# A minibinder and its interface with a DUF2017 protein

Target, a DUF2017 family protein from Actinomycetota: MFKSGIGGRISLKLDDAEKQVLSQIFEQMDDLLQVPNFDKNADPLARMLNMDGSTQISEDPALARLFPDGYSEDEHASADFRRFTEQDLRQAKMDALNDVRLMLMDISGKSAVTPVQAQSWLKAINDVRLVLGTRLEIADEREIDFDVDEPGINLYNYLTYLQGTLLDALS

Starting binder, 83 residues: SEKEREKLKRQLRKGLKIAKKVYKNADEIPSKELVIWYLFFKNGLGQLRKRLKKFLKDKEAVELAEDFEYYTNKIYEKVMEKS

Predicted starting complex, target first:
């Protein structure tokens, strides 16, 4: 959970179960952003992200949302320019995931969160929520409903809450 | 308001009921799914406790929250046993 402190400083405290789940989901997100080489049957979290092995942006609605088209009017120049822009965006997403994953490895008790780390957390959580929301067809802004027996929705709601604590701490 | 208090108690009763069911079946739930249940209960209980601060004189509401917390902690113990 993120908290605001003195002088607008941000801290993060996670228990061992939270660290474990976040580490695994961000690892699976990193795998999604790379060329597919994924055993979808081995890991329940990977199945929630719906990683089928071979993934093209045009064939995966979640990847299409992560990497939106439309930066060029010339379709021919757009294809080449889009390839370079996509690679830069992909690398920025992977860099944010790396920042978060390294912080998760080192976190012990209450840890300080720098402005750069806060932005990496926002990007990483947003990207995972976008994938889960797209694959599960989740509408925004749900009240707590304990009758939902769907692990993917429960995970999405946890990430939404966690992001909410970060946004509150930044405001 | 009375409406807000009764909604809170209904949500606490639902959370407690499901947490009991998850705990009772914890050994049959895959460990990675059980941990997601724990995170969901921890989060839901935290939000409900913030709202409960307005109604601390309602002993039933307080007791429901304490019971929900008890089973959430029992589920955490199961998560750590399986890991």

The site included a target loop from Glu143 to Asp149, where Ile144 and Phe146 lay among acidic residues. Beside it ran a helix bearing Pro151, Asn154, Tyr158 and Tyr161, and a further patch extended from Asp15 to Gln24. The binder met these surfaces mainly through helix 2, supported by helices 1 and 3.

All structures and binding outcomes here were predicted by computation, not measured. Each variant was compared with the reference, meaning the best design up to that point.

## The Asp15 patch and the Phe146 loop

The first variant put phenylalanine in place of Tyr38, a helix 2 residue that hydrogen-bonded to the target's Asp15 and rested against its Ala17. The prediction was that this greatly weakened binding. No reliable placement of the binder emerged. Phenylalanine lacks only the hydroxyl, which suggests that the hydrogen bond to the carboxylate was an important anchor.

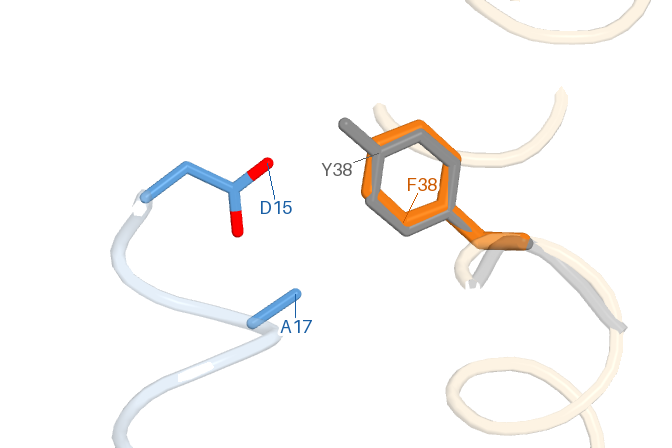
Phenylalanine (orange) in place of Tyr38 (gray), overlaid on the reference pose, with target Asp15 and Ala17 (blue). Here and below, any dashes link polar atoms that lie close in one sampled model; the discussion ignores those that don't recur across predictions.

Next came alanine in place of Gly44, which in helix 2 only grazed the target's Ile144 and Phe146. The computed consequence for complex formation was a gain, and this variant became the reference. The new methyl group settled against both hydrophobic residues, and the binder's Tyr38, Lys42 and Tyr76 added contacts around the target's Asp15 and Glu18. Alanine probably filled a small gap and may also have steadied the helix.

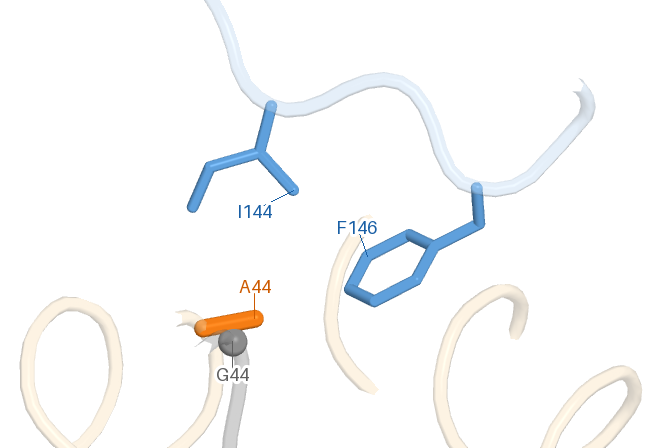
Alanine in place of Gly44, with target Ile144 and Phe146.

Asparagine was tried in place of Phe40, whose ring reached from helix 2 to the target's Ile144, Phe146, Asn154 and Asn157. Here predicted binding worsened. Asn40 hydrogen-bonded to Asn154 but gave up the other three partners, and the binder's Phe41 and Ala44 also lost contacts with the loop. A polar bond apparently could not replace a ring that spanned loop and helix.

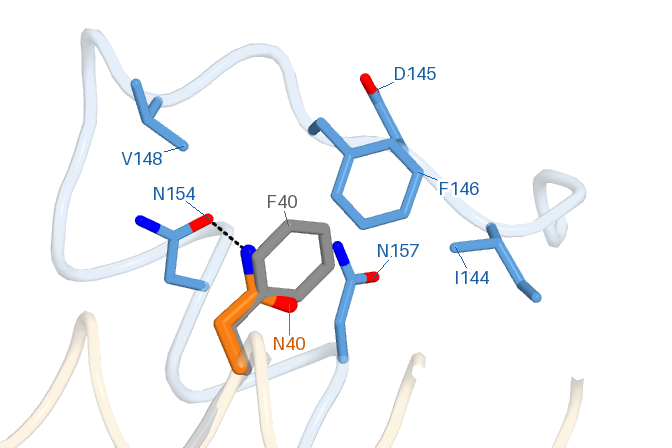
Asparagine in place of Phe40, with target Ile144, Phe146, Asn154 and Asn157.

In helix 1, alanine took the place of Lys14, which lay against the target's Phe146 and formed a salt bridge with its Asp147. Relative to the reference, this variant was expected to bind far worse. The complex could not be modelled with confidence. A methyl group offers neither the charge nor the reach of lysine, and either loss may have mattered.

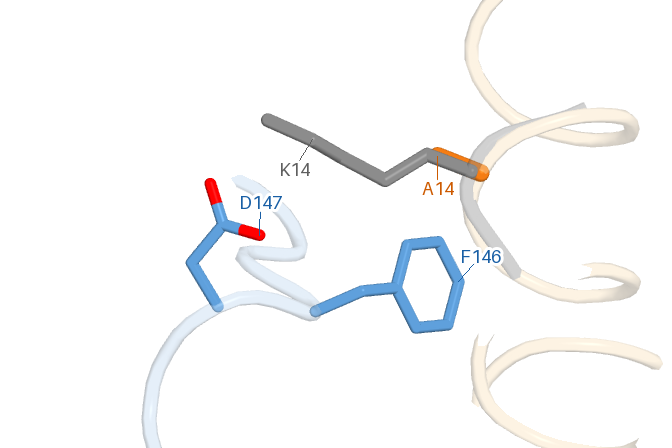
Alanine in place of Lys14, with target Phe146 and Asp147.

## Helix 2 along the target's helices

Another variant carried phenylalanine in place of Gln47, which contacted the target's Ile144 and Tyr161. Its predicted engagement with the target faded sharply. No dependable bound arrangement was found, so the contacts offered no explanation, although these neighbors might have seemed well suited to a ring.

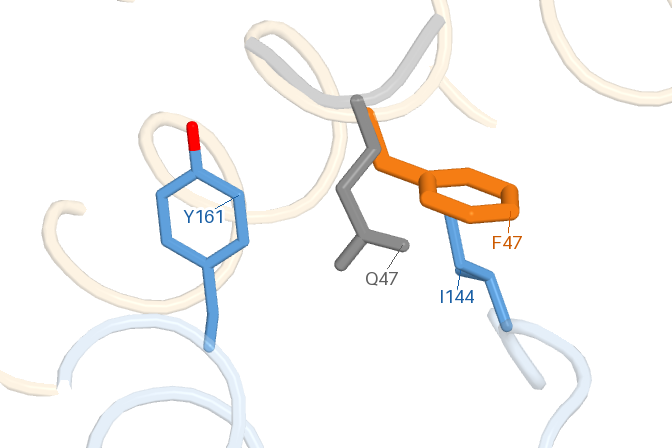
Phenylalanine in place of Gln47, with target Ile144 and Tyr161.

Alanine went in place of Val35, which sat against the target's Ala17 and Val21. With this substitution, the target was predicted to find the binder a tighter partner, and Ala35 joined Ala44 in the reference. The alanine only brushed Val21, while the binder's Leu39 gained contact with Ala17. Trimming the branched side chain may have let helix 2 seat better, and alanine also suits a helix more than valine does.

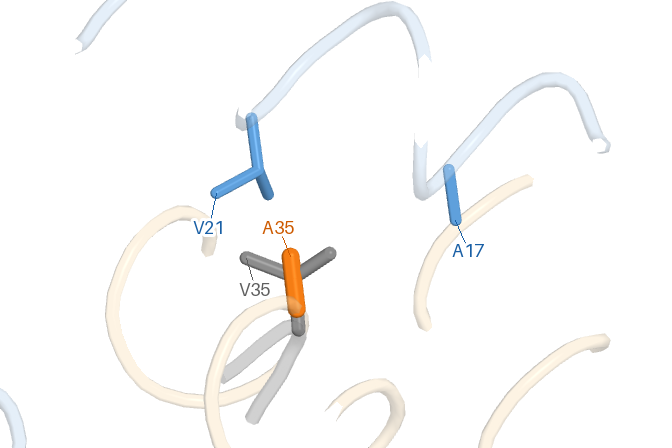
Alanine in place of Val35, with target Ala17 and Val21.

Glycine was then put in place of Asn43, which leaned on the target's Tyr158 and Tyr161. The modelling suggested that this greatly strengthened binding, and Gly43 was carried forward. Glycine made little contact with either tyrosine, but the binder's Lys50 gained a salt bridge to the target's Asp168, and its Lys7 fitted against the target's Glu143. Removing a polar side chain from beside the rings plausibly improved the fit along the whole interface.

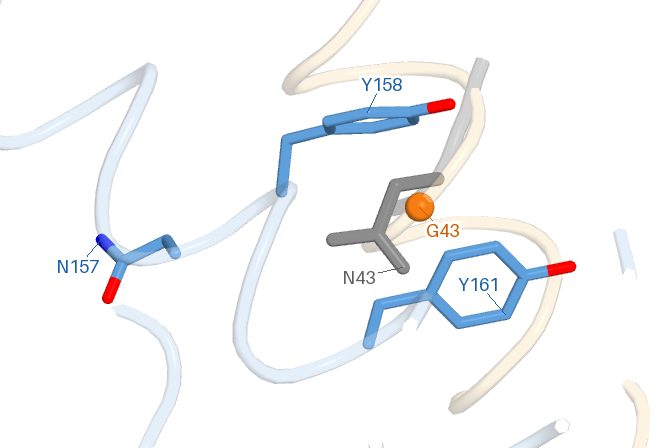
Glycine in place of Asn43, with target Asn157, Tyr158 and Tyr161.

The next substitution was asparagine in place of Ile36, which nestled among the target's Pro151, Asn154 and Leu155. For complex formation, the predicted result was a large loss. Asn36 merely skimmed the target's Val21 and Pro151, and the binder's Glu33 lost its contact with that proline. The two side chains are similar in size, so this largely nonpolar patch probably needed isoleucine's shape and hydrophobic surface.

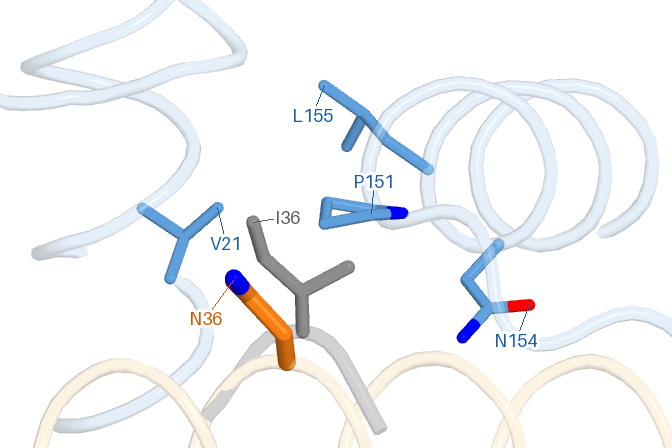
Asparagine in place of Ile36, with target Val21, Pro151, Asn154 and Leu155.

Tyrosine was tested in place of Gly43, which scarcely reached the target's Tyr158 and Tyr161. In this case modelled binding worsened. The ring contacted both tyrosines as well as the target's Ile144 and Asn157. However, the contacts that the binder's Lys7 and Lys50 had gained with glycine disappeared, and its Phe40 parted from Ile144. A side chain here seemed to win local contacts at the expense of the wider fit.

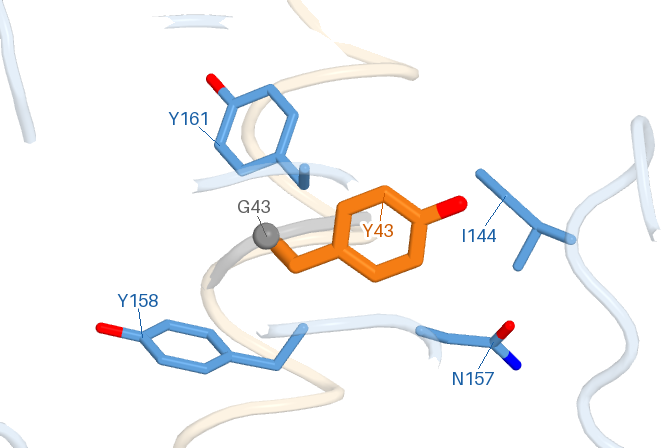
Tyrosine in place of Gly43, with target Ile144, Asn157, Tyr158 and Tyr161.

## The edge near Gln20

At the binder's C-terminus, glutamate stood in place of Ser83, which had only glancing contact with the target's Gln20. Relative to the reference, the variant was predicted to bind about equally well, and serine stayed. Glu83 hydrogen-bonded to Gln20, but such a bond at a chain end probably earns little, since water competes for both partners.

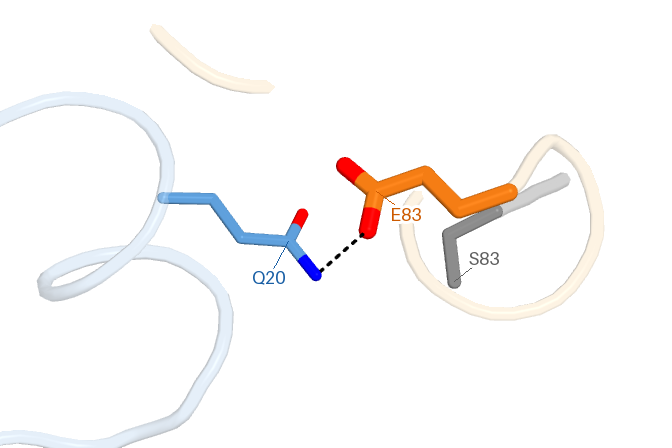
Glutamate in place of Ser83, with target Gln20.

## The loop and its neighboring helix

Tyrosine went in place of Phe40, the binder ring lying against the target's Ile144, Phe146, Asn154 and Asn157. Computed engagement remained about steady, and the reference kept phenylalanine. Tyr40 hydrogen-bonded to the backbone of the target's Asp145 and reached its Tyr161, retaining all the old partners except Ile144. The binder's Ala44 and Gln47 also left Ile144, while its Gln11 bonded to that residue's backbone. Gains and losses appeared to cancel.

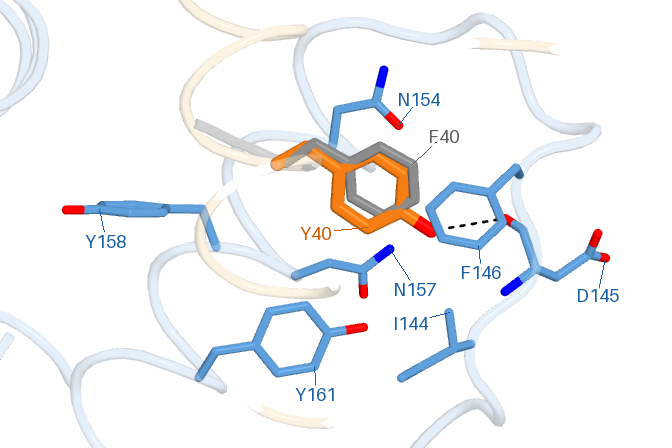
Tyrosine in place of Phe40, with target Ile144, Asp145, Phe146, Asn154, Asn157 and Tyr161.

Tryptophan was put in place of Gln47, again beside the target's Ile144 and Tyr161. So altered, the binder was expected to be an essentially unchanged partner, and glutamine was retained. Tryptophan touched the same two residues. Because this larger ring was tolerated, bulk alone could not explain the earlier result with phenylalanine, although that variant had been made before Ala35 and Gly43 were present.

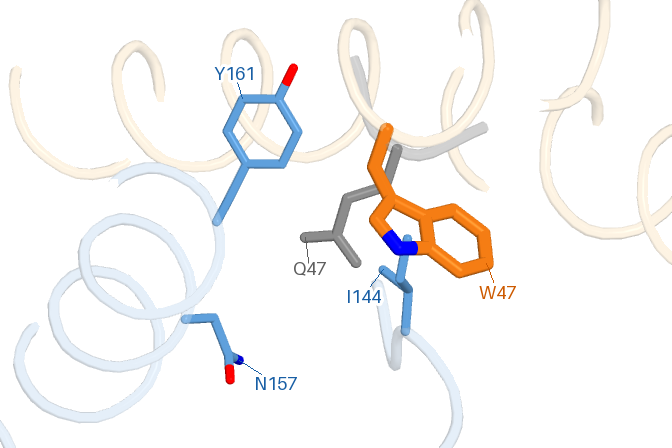
Tryptophan in place of Gln47, with target Ile144, Asn157 and Tyr161.

Serine was tried in place of Phe40, with its contacts to the target's Ile144, Phe146, Asn154 and Asn157. The prediction was that this weakened binding. Serine kept only Phe146 and Asn154. The binder's Trp37 gained loop contacts, while its Lys14 left Phe146 and switched its salt bridge from the target's Asp147 to Asp145. As with asparagine, a small polar residue seemed unable to fill the space of the ring.

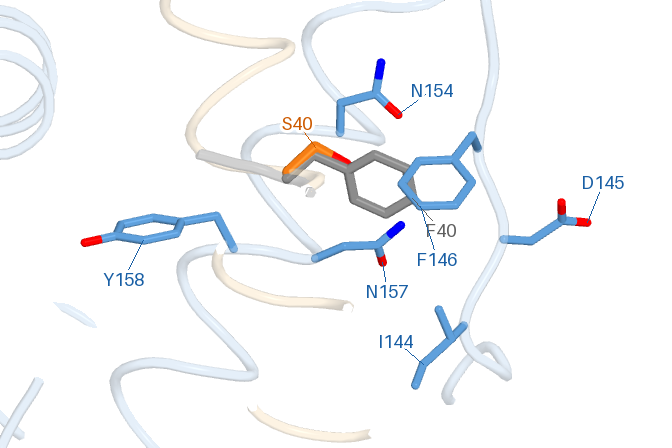
Serine in place of Phe40, with target Ile144, Asp145, Phe146, Asn154 and Asn157.

Asparagine took the place of Trp37, a helix 2 residue resting on the target's Asp149. The modelled consequence for complex formation was little difference, and the substitution was not kept. Asn37 hydrogen-bonded to the target's Asn154 instead. Either the large ring contributed little beside an acidic residue, or the new bond made up for it.

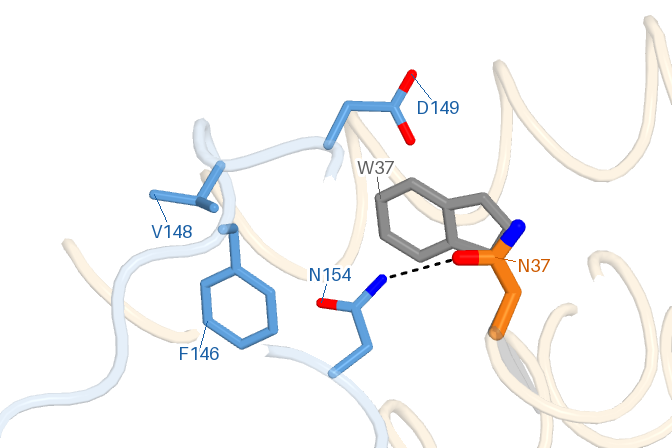
Asparagine in place of Trp37, with target Phe146, Val148, Asp149 and Asn154.

Arginine went in place of Lys14, the helix 1 partner of the target's Phe146 and Asp147. Here predicted binding held roughly level, and lysine remained. Arginine preserved both the contact with the ring and the salt bridge. Together with the alanine variant, this suggested that the position needed a long, positively charged side chain, which either residue could supply.

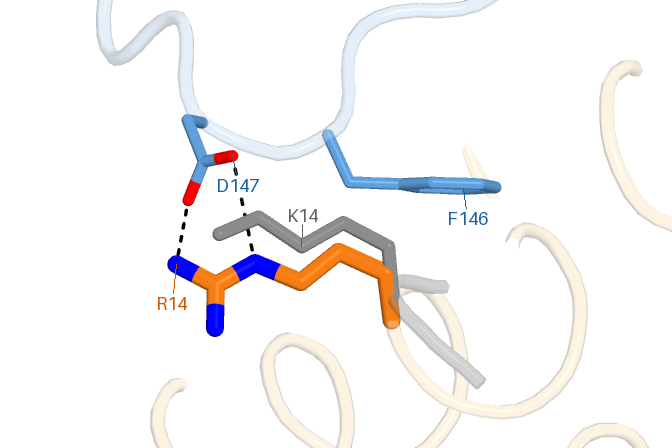
Arginine in place of Lys14, with target Phe146 and Asp147.

## The interface as a whole

The best design combined alanine in place of Val35, glycine in place of Asn43 and alanine in place of Gly44. It was predicted to bind far better than the starting binder, with a confidently modelled interface.

Its sequence: SEKEREKLKRQLRKGLKIAKKVYKNADEIPSKELAIWYLFFKGALGQLRKRLKKFLKDKEAVELAEDFEYYTNKIYEKVMEKS

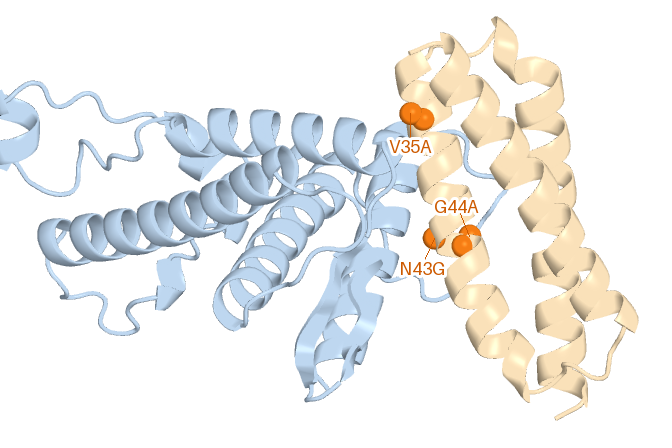
The final complex, with the target pale blue, the binder pale orange and the side chains that differ from the start as orange spheres.

The predictions favored a binder anchored at positions 14, 36, 38 and 40. Position 14 called for lysine or arginine facing the target's Phe146 and Asp147, and position 36 for hydrophobic isoleucine against its Pro151 and Leu155. Position 38 needed tyrosine's hydroxyl for the target's Asp15, and position 40 needed phenylalanine or tyrosine between the target's loop and helix.

Around these anchors, the predictions preferred small residues on helix 2: alanine at 35 and 44, and glycine at 43 opposite the target's two tyrosines. Binder positions 37 and 83 tolerated the substitutions tried, while 47 accepted glutamine or tryptophan. The choices to avoid, on this computed evidence, were asparagine at 36, small polar residues at 40, alanine at 14, phenylalanine at 38 or 47, and added bulk at 43, even when it brought more local contacts.